The target is an MgtE intracellular domain-containing magnesium transporter protein from Oscillibacter, possibly a single domain of it: MDDKTRQTINQLNQDPATVQRLLTSQDGRRLVEMMTQANGGAAMQQAAMSAMRGDSARITQMINQLMQSPEGAALVERINQATQK

The starting binder is an antibody Fv: VH: EVQLQESGPSLVKPSQTLSLTCSVTGDSTSPDFLSWIRKFPGNKLEYMGYILSSGKAKYHPSLKSRISITRDTSKNQYYLQLNSVTTEDTATYYCARDSPEYWGQGTSVTVSS VL: DIVLTQSPATLSVTPGDSVSLSCRASQSTDNQIHWYQQKSHESPRLLIKYTKKQHSGIPSRFSGSGSGTDFTLSINSVETEDFGMYFCQQWYSGLLTFGGGTKLEIK

Computed backbone of the complex, before any changes:
């Protein structure tokens, strides 16, 4: 996982308003869809619950797996750009 | 309508570098990623690699030592270089964007002395 | 590396028949199989994404299924325009590969 993506995850952990905007955006909805297709709904829900409690380890692992494909890598890159100041 | 068109030499000699260009028209937005794929005689497809909108590229491991994929976003053009070609590189070369969803018509390249 | 093995290599059918084309992955995947059609003298055409998600504009007679290592493209009532090559494709751990293809031809 590159430094820019790691910084984006850290920023999202500290900014609930940006998380809500991301989850309602087209890219955010696509990210959730791809992660759910790859990992299953139950695992995705558990990872989301852990992230809300400050444990983003599973979400980070899921994002790293997604970035193995060009579609996933491109999506993560767009999300990184959208979350920059 | 999105259109992709490959261009370059149809004949290249062994040990030379194959250079191809993919021109993307009909859409003002850049692709999320652009791929190069080739089809060998006998209808076998090989995914050669891709380049992201950021300029980051990734290559098939068997080609990594001799392939380069680059771009010029101002011209909406994408480039394939394949060094040290042999007759085994004879194929139809395609560029394709996104998914891949949109494919060019392909350009036939023969490597022969 | 992941290897995609398609079978049969050639499938001869009469228009109107329903057929199934197999793609077997050498390792379990996470529903990343995509299906392409390539007719003579044409570029490949995306049919199915993510095992079963039909691409926009693709006729409903094409469907995908499968899980784990075994995936299937089904064509309900083959039409004359359907003859050609069919390829499966997989994205996995940074590796990109196509299956060897199945040729669908008229009997």

The site is largely helical and draws on two stretches of the target, one from R30 to G40 and the other from Q65 to R78. Binder residues are marked VH or VL and numbered sequentially along each chain, and unmarked residues belong to the target. All structures and binding outcomes here are computed, and none has been measured. Each step is compared with the reference, the best design so far. The first reference is the starting Fv, which the model cannot place on the target with confidence.

## Step 1: VL D30G

In a word, the prediction for VL D30G is neutral. The mutation removes an acidic side chain from CDR-L1, and the glycine only grazes Q65. With no reliable starting pose, there is no earlier contact to weigh against this one. The aspartate stays.

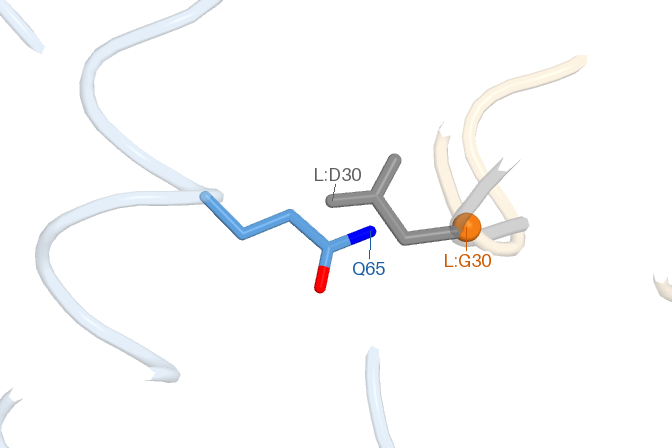
VL D30G beside Q65, with the old binder laid onto the new pose; in the close-ups the old side chain is gray, the new one orange and target residues blue. Each close-up shows one of several predicted models, with close polar atoms joined by dashes; the text follows the consensus of the predictions, so the two can differ.

## Step 2: VL N31K

The complex formed with VL N31K is likely no different in strength from that of the reference. A long, positively charged side chain replaces a short amide in CDR-L1, but the binding pose is as uncertain as before, so little can be learned about the position. The mutation is set aside.

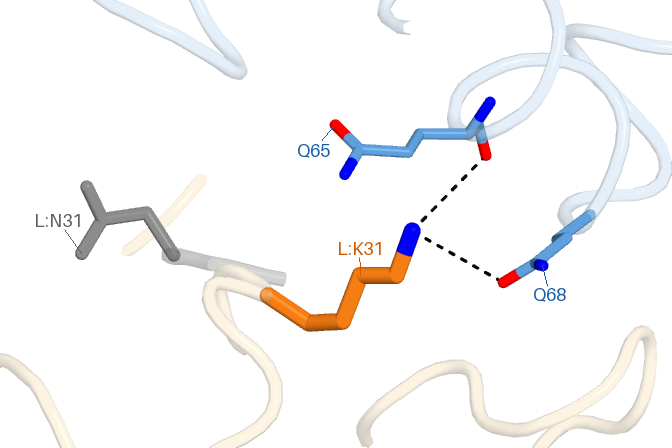
VL N31K with Q65 and Q68, the old binder laid onto the new pose.

## Step 3: VL W91T

Following VL W91T, the complex is predicted to be more stable. The Fv now settles into a definable pose, although the threonine in CDR-L3 merely brushes S69. So faint a contact hardly explains the gain; more plausibly, the bulky tryptophan keeps neighbouring residues from reaching the target. This design becomes the reference.

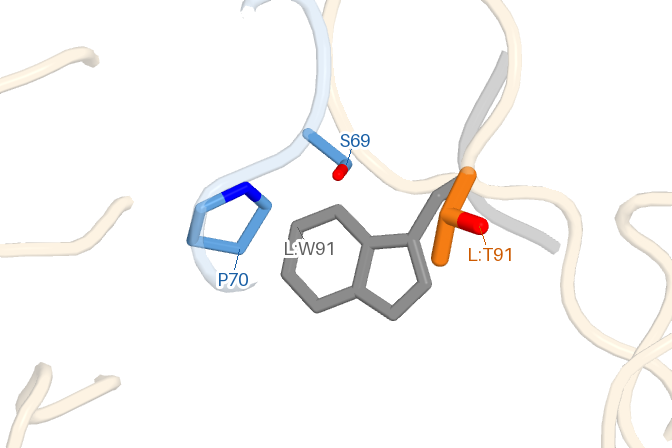
VL W91T with S69 and P70.

## Step 4: VL Y92L

VL Y92L, set against the target, registers no predicted change from the reference. The CDR-L3 tyrosine packs against Q65 and forms a backbone hydrogen bond to it. Leucine gives up both and only skims Q68, while VL Q32 comes to rest on A38. That new contact may offset the loss. The tyrosine is retained.

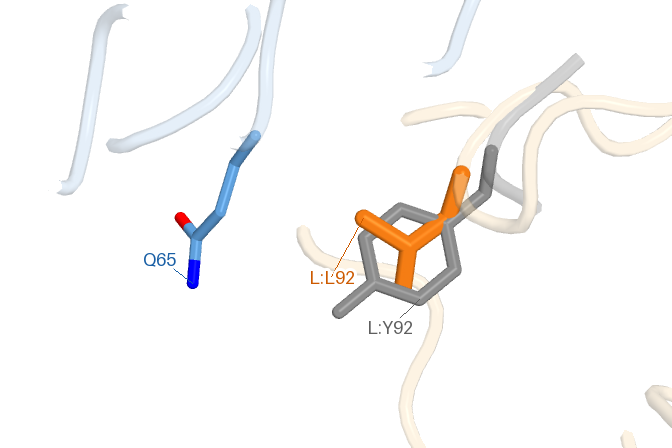
VL Y92L with Q65.

## Step 5: VL L96A

Neutral is the word for the computed effect of VL L96A. The leucine, also in CDR-L3, lies against the ring of P70, whereas alanine makes no lasting contact with the target. Although leucine and proline are a natural nonpolar pair, this contact seems to contribute little in the present background. The reference is unchanged.

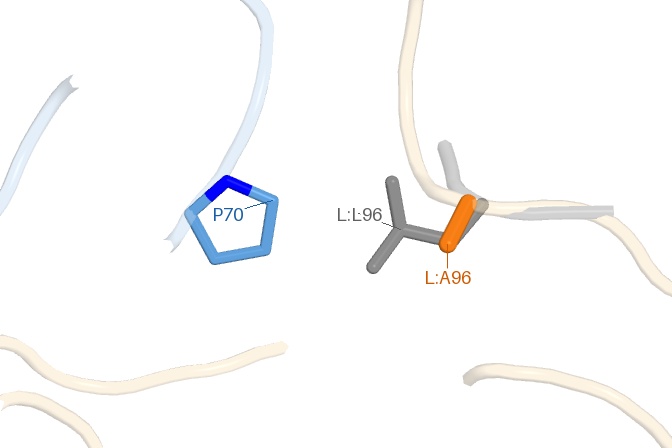
VL L96A with P70.

## Step 6: VH S54Y and VH K58R

An Fv bearing both VH S54Y and VH K58R likely forms a looser complex than the reference does. In CDR-H2, the serine donates a hydrogen bond to E77 and the lysine only just reaches Q68. After the two mutations, the pose becomes uncertain. A tyrosine may be too large to stand in for the serine, but the effect cannot be assigned to either change alone. Neither is kept.

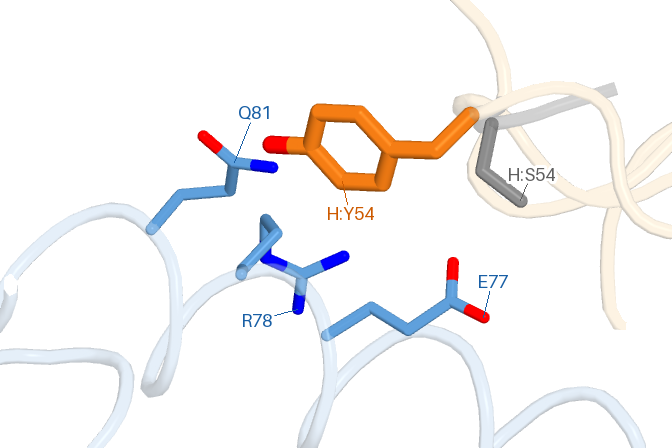
VH S54Y with E77, R78 and Q81.

## Step 7: VH D32W

With VH D32W in place, the modelled complex is less stable. The CDR-H1 aspartate forms a salt bridge with R78, and with tryptophan there the Fv again lacks a dependable pose. The charge pair probably helps to fix the heavy chain on the target, though the added bulk may also do harm. The aspartate remains.

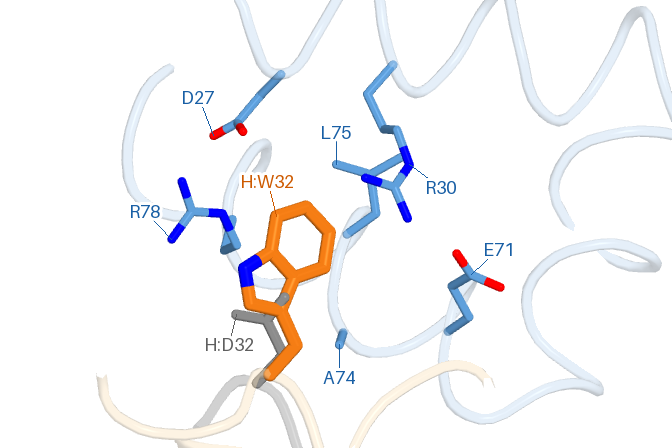
VH D32W with D27, R30, E71, A74, L75 and R78.

## Step 8: VL K53Y

The entry for VL K53Y is a large predicted improvement on the reference. In CDR-L2, the lysine's salt bridge with E33 gives way to a tyrosine lying against Q37. CDR-L1 engages as well: VL N31 forms a backbone-to-backbone hydrogen bond with A38, and both VL N31 and VL Q32 pack on that alanine.

A surface salt bridge competes with water and can be worth little, while a flat ring can cover a glutamine side chain. The ring appears to seat the light chain so that the adjacent loop also fits. This design, carrying VL W91T and VL K53Y, is the new reference.

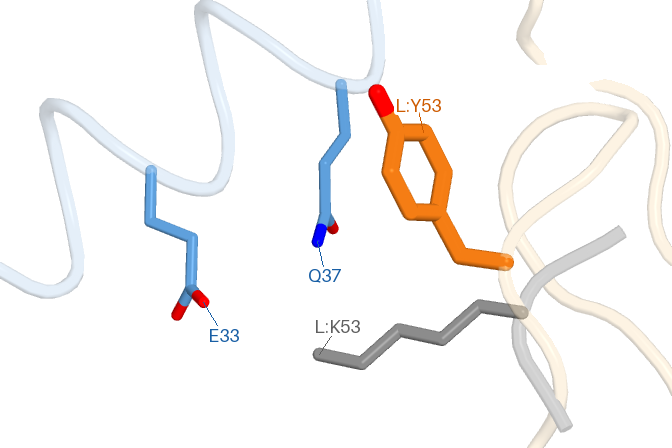
VL K53Y with E33 and Q37.

## Step 9: VL N31E

Summed up briefly, the prediction for VL N31E is far worse. The asparagine's backbone hydrogen bond and packing at A38 both disappear, the glutamate finds no steady partner, and VL Q32 leaves A38 too. Helix ends expose backbone carbonyls, and a carboxylate may be unwelcome near those around A38. Even a bond between backbones can depend on the side chain beside it. The mutation is dropped.

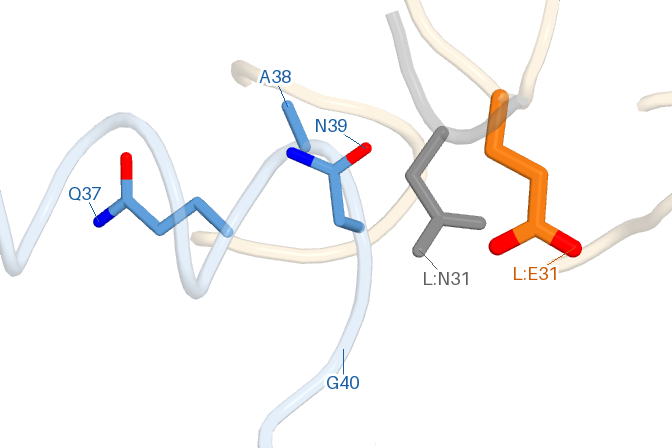
VL N31E with Q37, A38, N39 and G40.

## Step 10: VL Y53I

The complex formed with VL Y53I is likely much looser than that of the reference. Isoleucine still packs against Q37, but VL N31 loses its hydrogen bond and packing at A38, and VL Y92 loses its backbone hydrogen bond to Q65. Nonpolar contact with Q37 is apparently not enough: a branched side chain may hold the light chain differently from a flat ring. The reference stands.

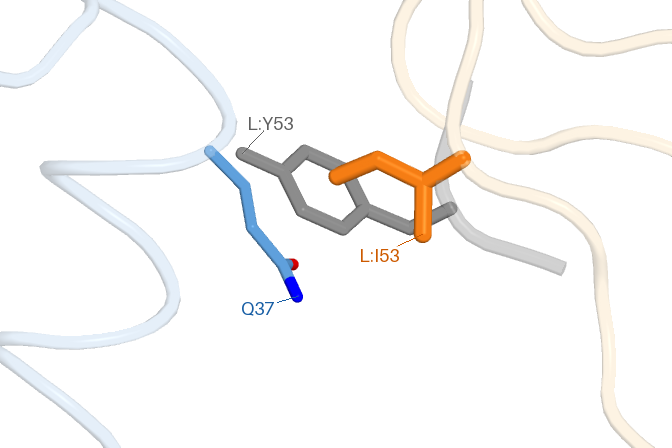
VL Y53I with Q37.

## Step 11: VL S93K

After VL S93K, the complex is expected to be less stable. The CDR-L3 serine makes only glancing contact with Q65, and the lysine has no persistent contact at all. So small a difference in contacts does not account for the decline. The serine is kept.

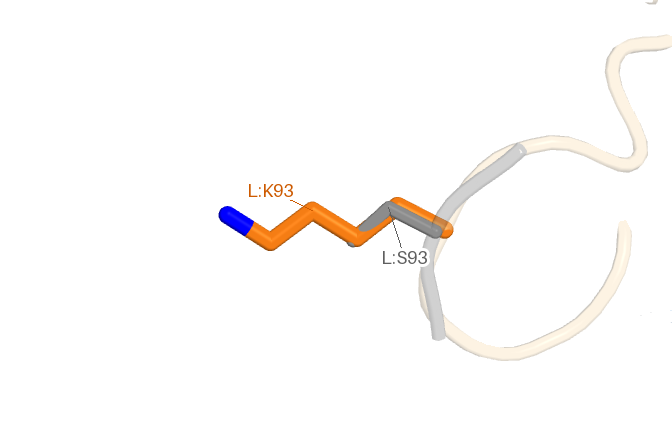
VL S93K, with no target residue close enough to be drawn.

## Step 12: VH Y50F and VL Y92D

For VH Y50F together with VL Y92D, the entry is a large predicted regression from the reference. In CDR-H2, the tyrosine's packing on P70 broadens with phenylalanine to include S69 and A73. New hydrogen bonds join VH K58 to Q68 and VH S99 to E71.

On the light chain, the aspartate loses the tyrosine's packing and backbone hydrogen bond at Q65 and gains nothing steady. VL Q32 leaves A38, and VL N31 trades its backbone-to-backbone bond for another hydrogen bond to the A38 backbone. The heavy-chain gains seem not to repay the light-chain losses, although neither mutation is tested alone. Both are discarded.

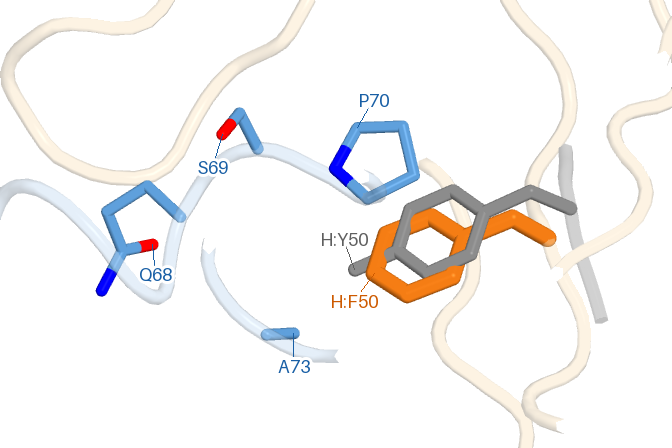
VH Y50F with Q68, S69, P70 and A73.

## Step 13: VL Y53E

Put shortly, VL Y53E is predicted to be far worse. In place of the ring's packing on Q37, glutamate forms a salt bridge with R30 but also sits close to the like charge of E33. VL N31 and VL Q32 both come away from A38. With lysine and glutamate each making a salt bridge and each trailing tyrosine, shape seems to matter more here than charge pairing. The tyrosine stays.

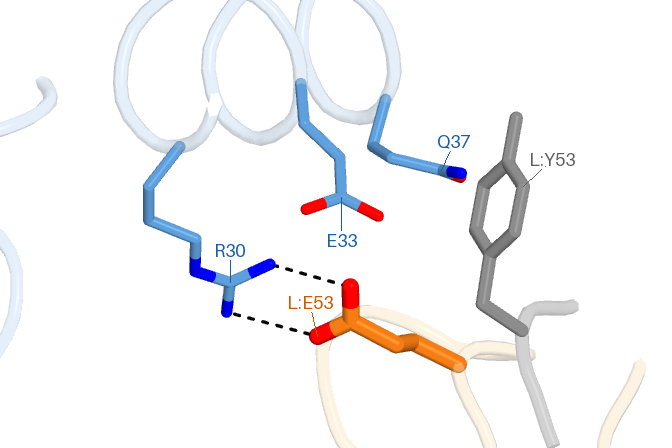
VL Y53E with R30, E33 and Q37.

## Step 14: VL Y92P

An Fv bearing VL Y92P likely binds much more loosely than the reference. The packing and backbone hydrogen bond at Q65 are replaced by a faint touch on Q68, and VL N31 and VL Q32 lose their hold on A38.

Leucine also gives up Q65 in step 4, without a predicted cost, but in an earlier background and with a gain at A38. The difference may be that proline, which restricts the backbone, disturbs CDR-L3 and the neighbouring CDR-L1 together. The mutation is not carried forward.

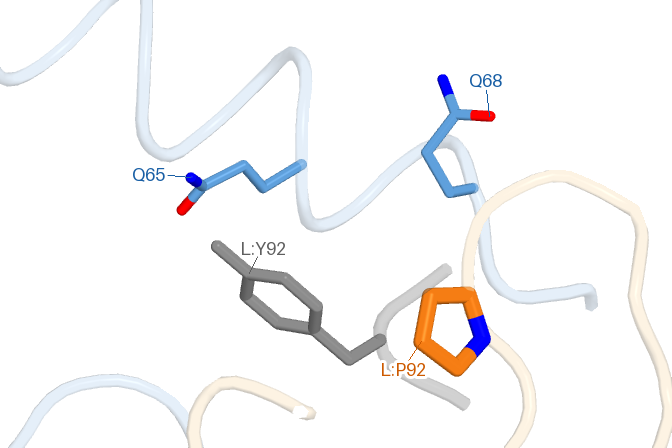
VL Y92P with Q65 and Q68.

## Step 15: VL N31R and VL Y53F

Following VL N31R and VL Y53F, the complex is predicted to be more stable. The asparagine's contacts are confined to A38, whereas arginine lies along A38, N39 and G40 and hydrogen-bonds to the backbone of N39, in place of the earlier bond to A38. Its long side chain and donor-rich tip plausibly suit this exposed stretch of backbone.

Phenylalanine packs on Q37 as tyrosine does, which suggests that the hydroxyl is dispensable. The gain belongs to the pair, since neither mutation is tried separately, and both are kept.

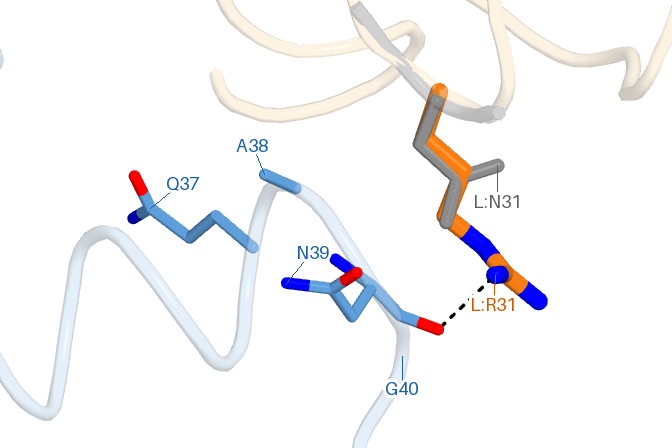
VL N31R with Q37, A38, N39 and G40.

## What the target asks of a binder

The best design is that of step 15, which differs from the start by VL N31R, VL K53F and VL W91T. It is predicted to bind far better than the starting Fv, with moderate confidence in the modelled interface.

Its sequence is: VH: EVQLQESGPSLVKPSQTLSLTCSVTGDSTSPDFLSWIRKFPGNKLEYMGYILSSGKAKYHPSLKSRISITRDTSKNQYYLQLNSVTTEDTATYYCARDSPEYWGQGTSVTVSS VL: DIVLTQSPATLSVTPGDSVSLSCRASQSTDRQIHWYQQKSHESPRLLIKYTKFQHSGIPSRFSGSGSGTDFTLSINSVETEDFGMYFCQQTYSGLLTFGGGTKLEIK

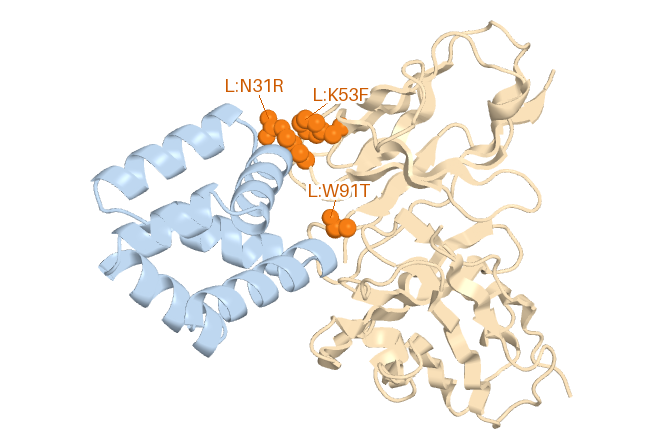
The whole final complex, with the target pale blue, the binder pale orange and the side chains that differ from the start as orange spheres.

The predictions favor a light chain seated on the stretch from M34 to G40. This calls for an aromatic ring at VL 53 against Q37, and a residue at VL 31 that can pack and hydrogen-bond around A38 and N39, such as asparagine or, alongside VL F53, arginine. In the final model, VL Y50 covers M34, Q37 and A38, and VL Q32 links A38 to Q65. In CDR-L3, the predictions favor threonine over tryptophan at VL 91, and keeping tyrosine at VL 92 against Q65.

On the other stretch, they favor an acid at VH 32 opposite R78 and, less certainly, a small hydrogen-bond donor at VH 54 opposite E77. VH F33, VH Y50 and VL L96 surround P70, VH L52 lies on A73, A74 and E77, and the framework residue VL K49 pairs with E71, although most of these are not tested individually.

The predictions disfavor lysine, glutamate or isoleucine at VL 53, glutamate at VL 31, proline at VL 92, lysine at VL 93 and tryptophan at VH 32. Above all, they count against changes that loosen the hold of CDR-L1 on A38, a feature shared by every large predicted loss, even where new contacts form elsewhere.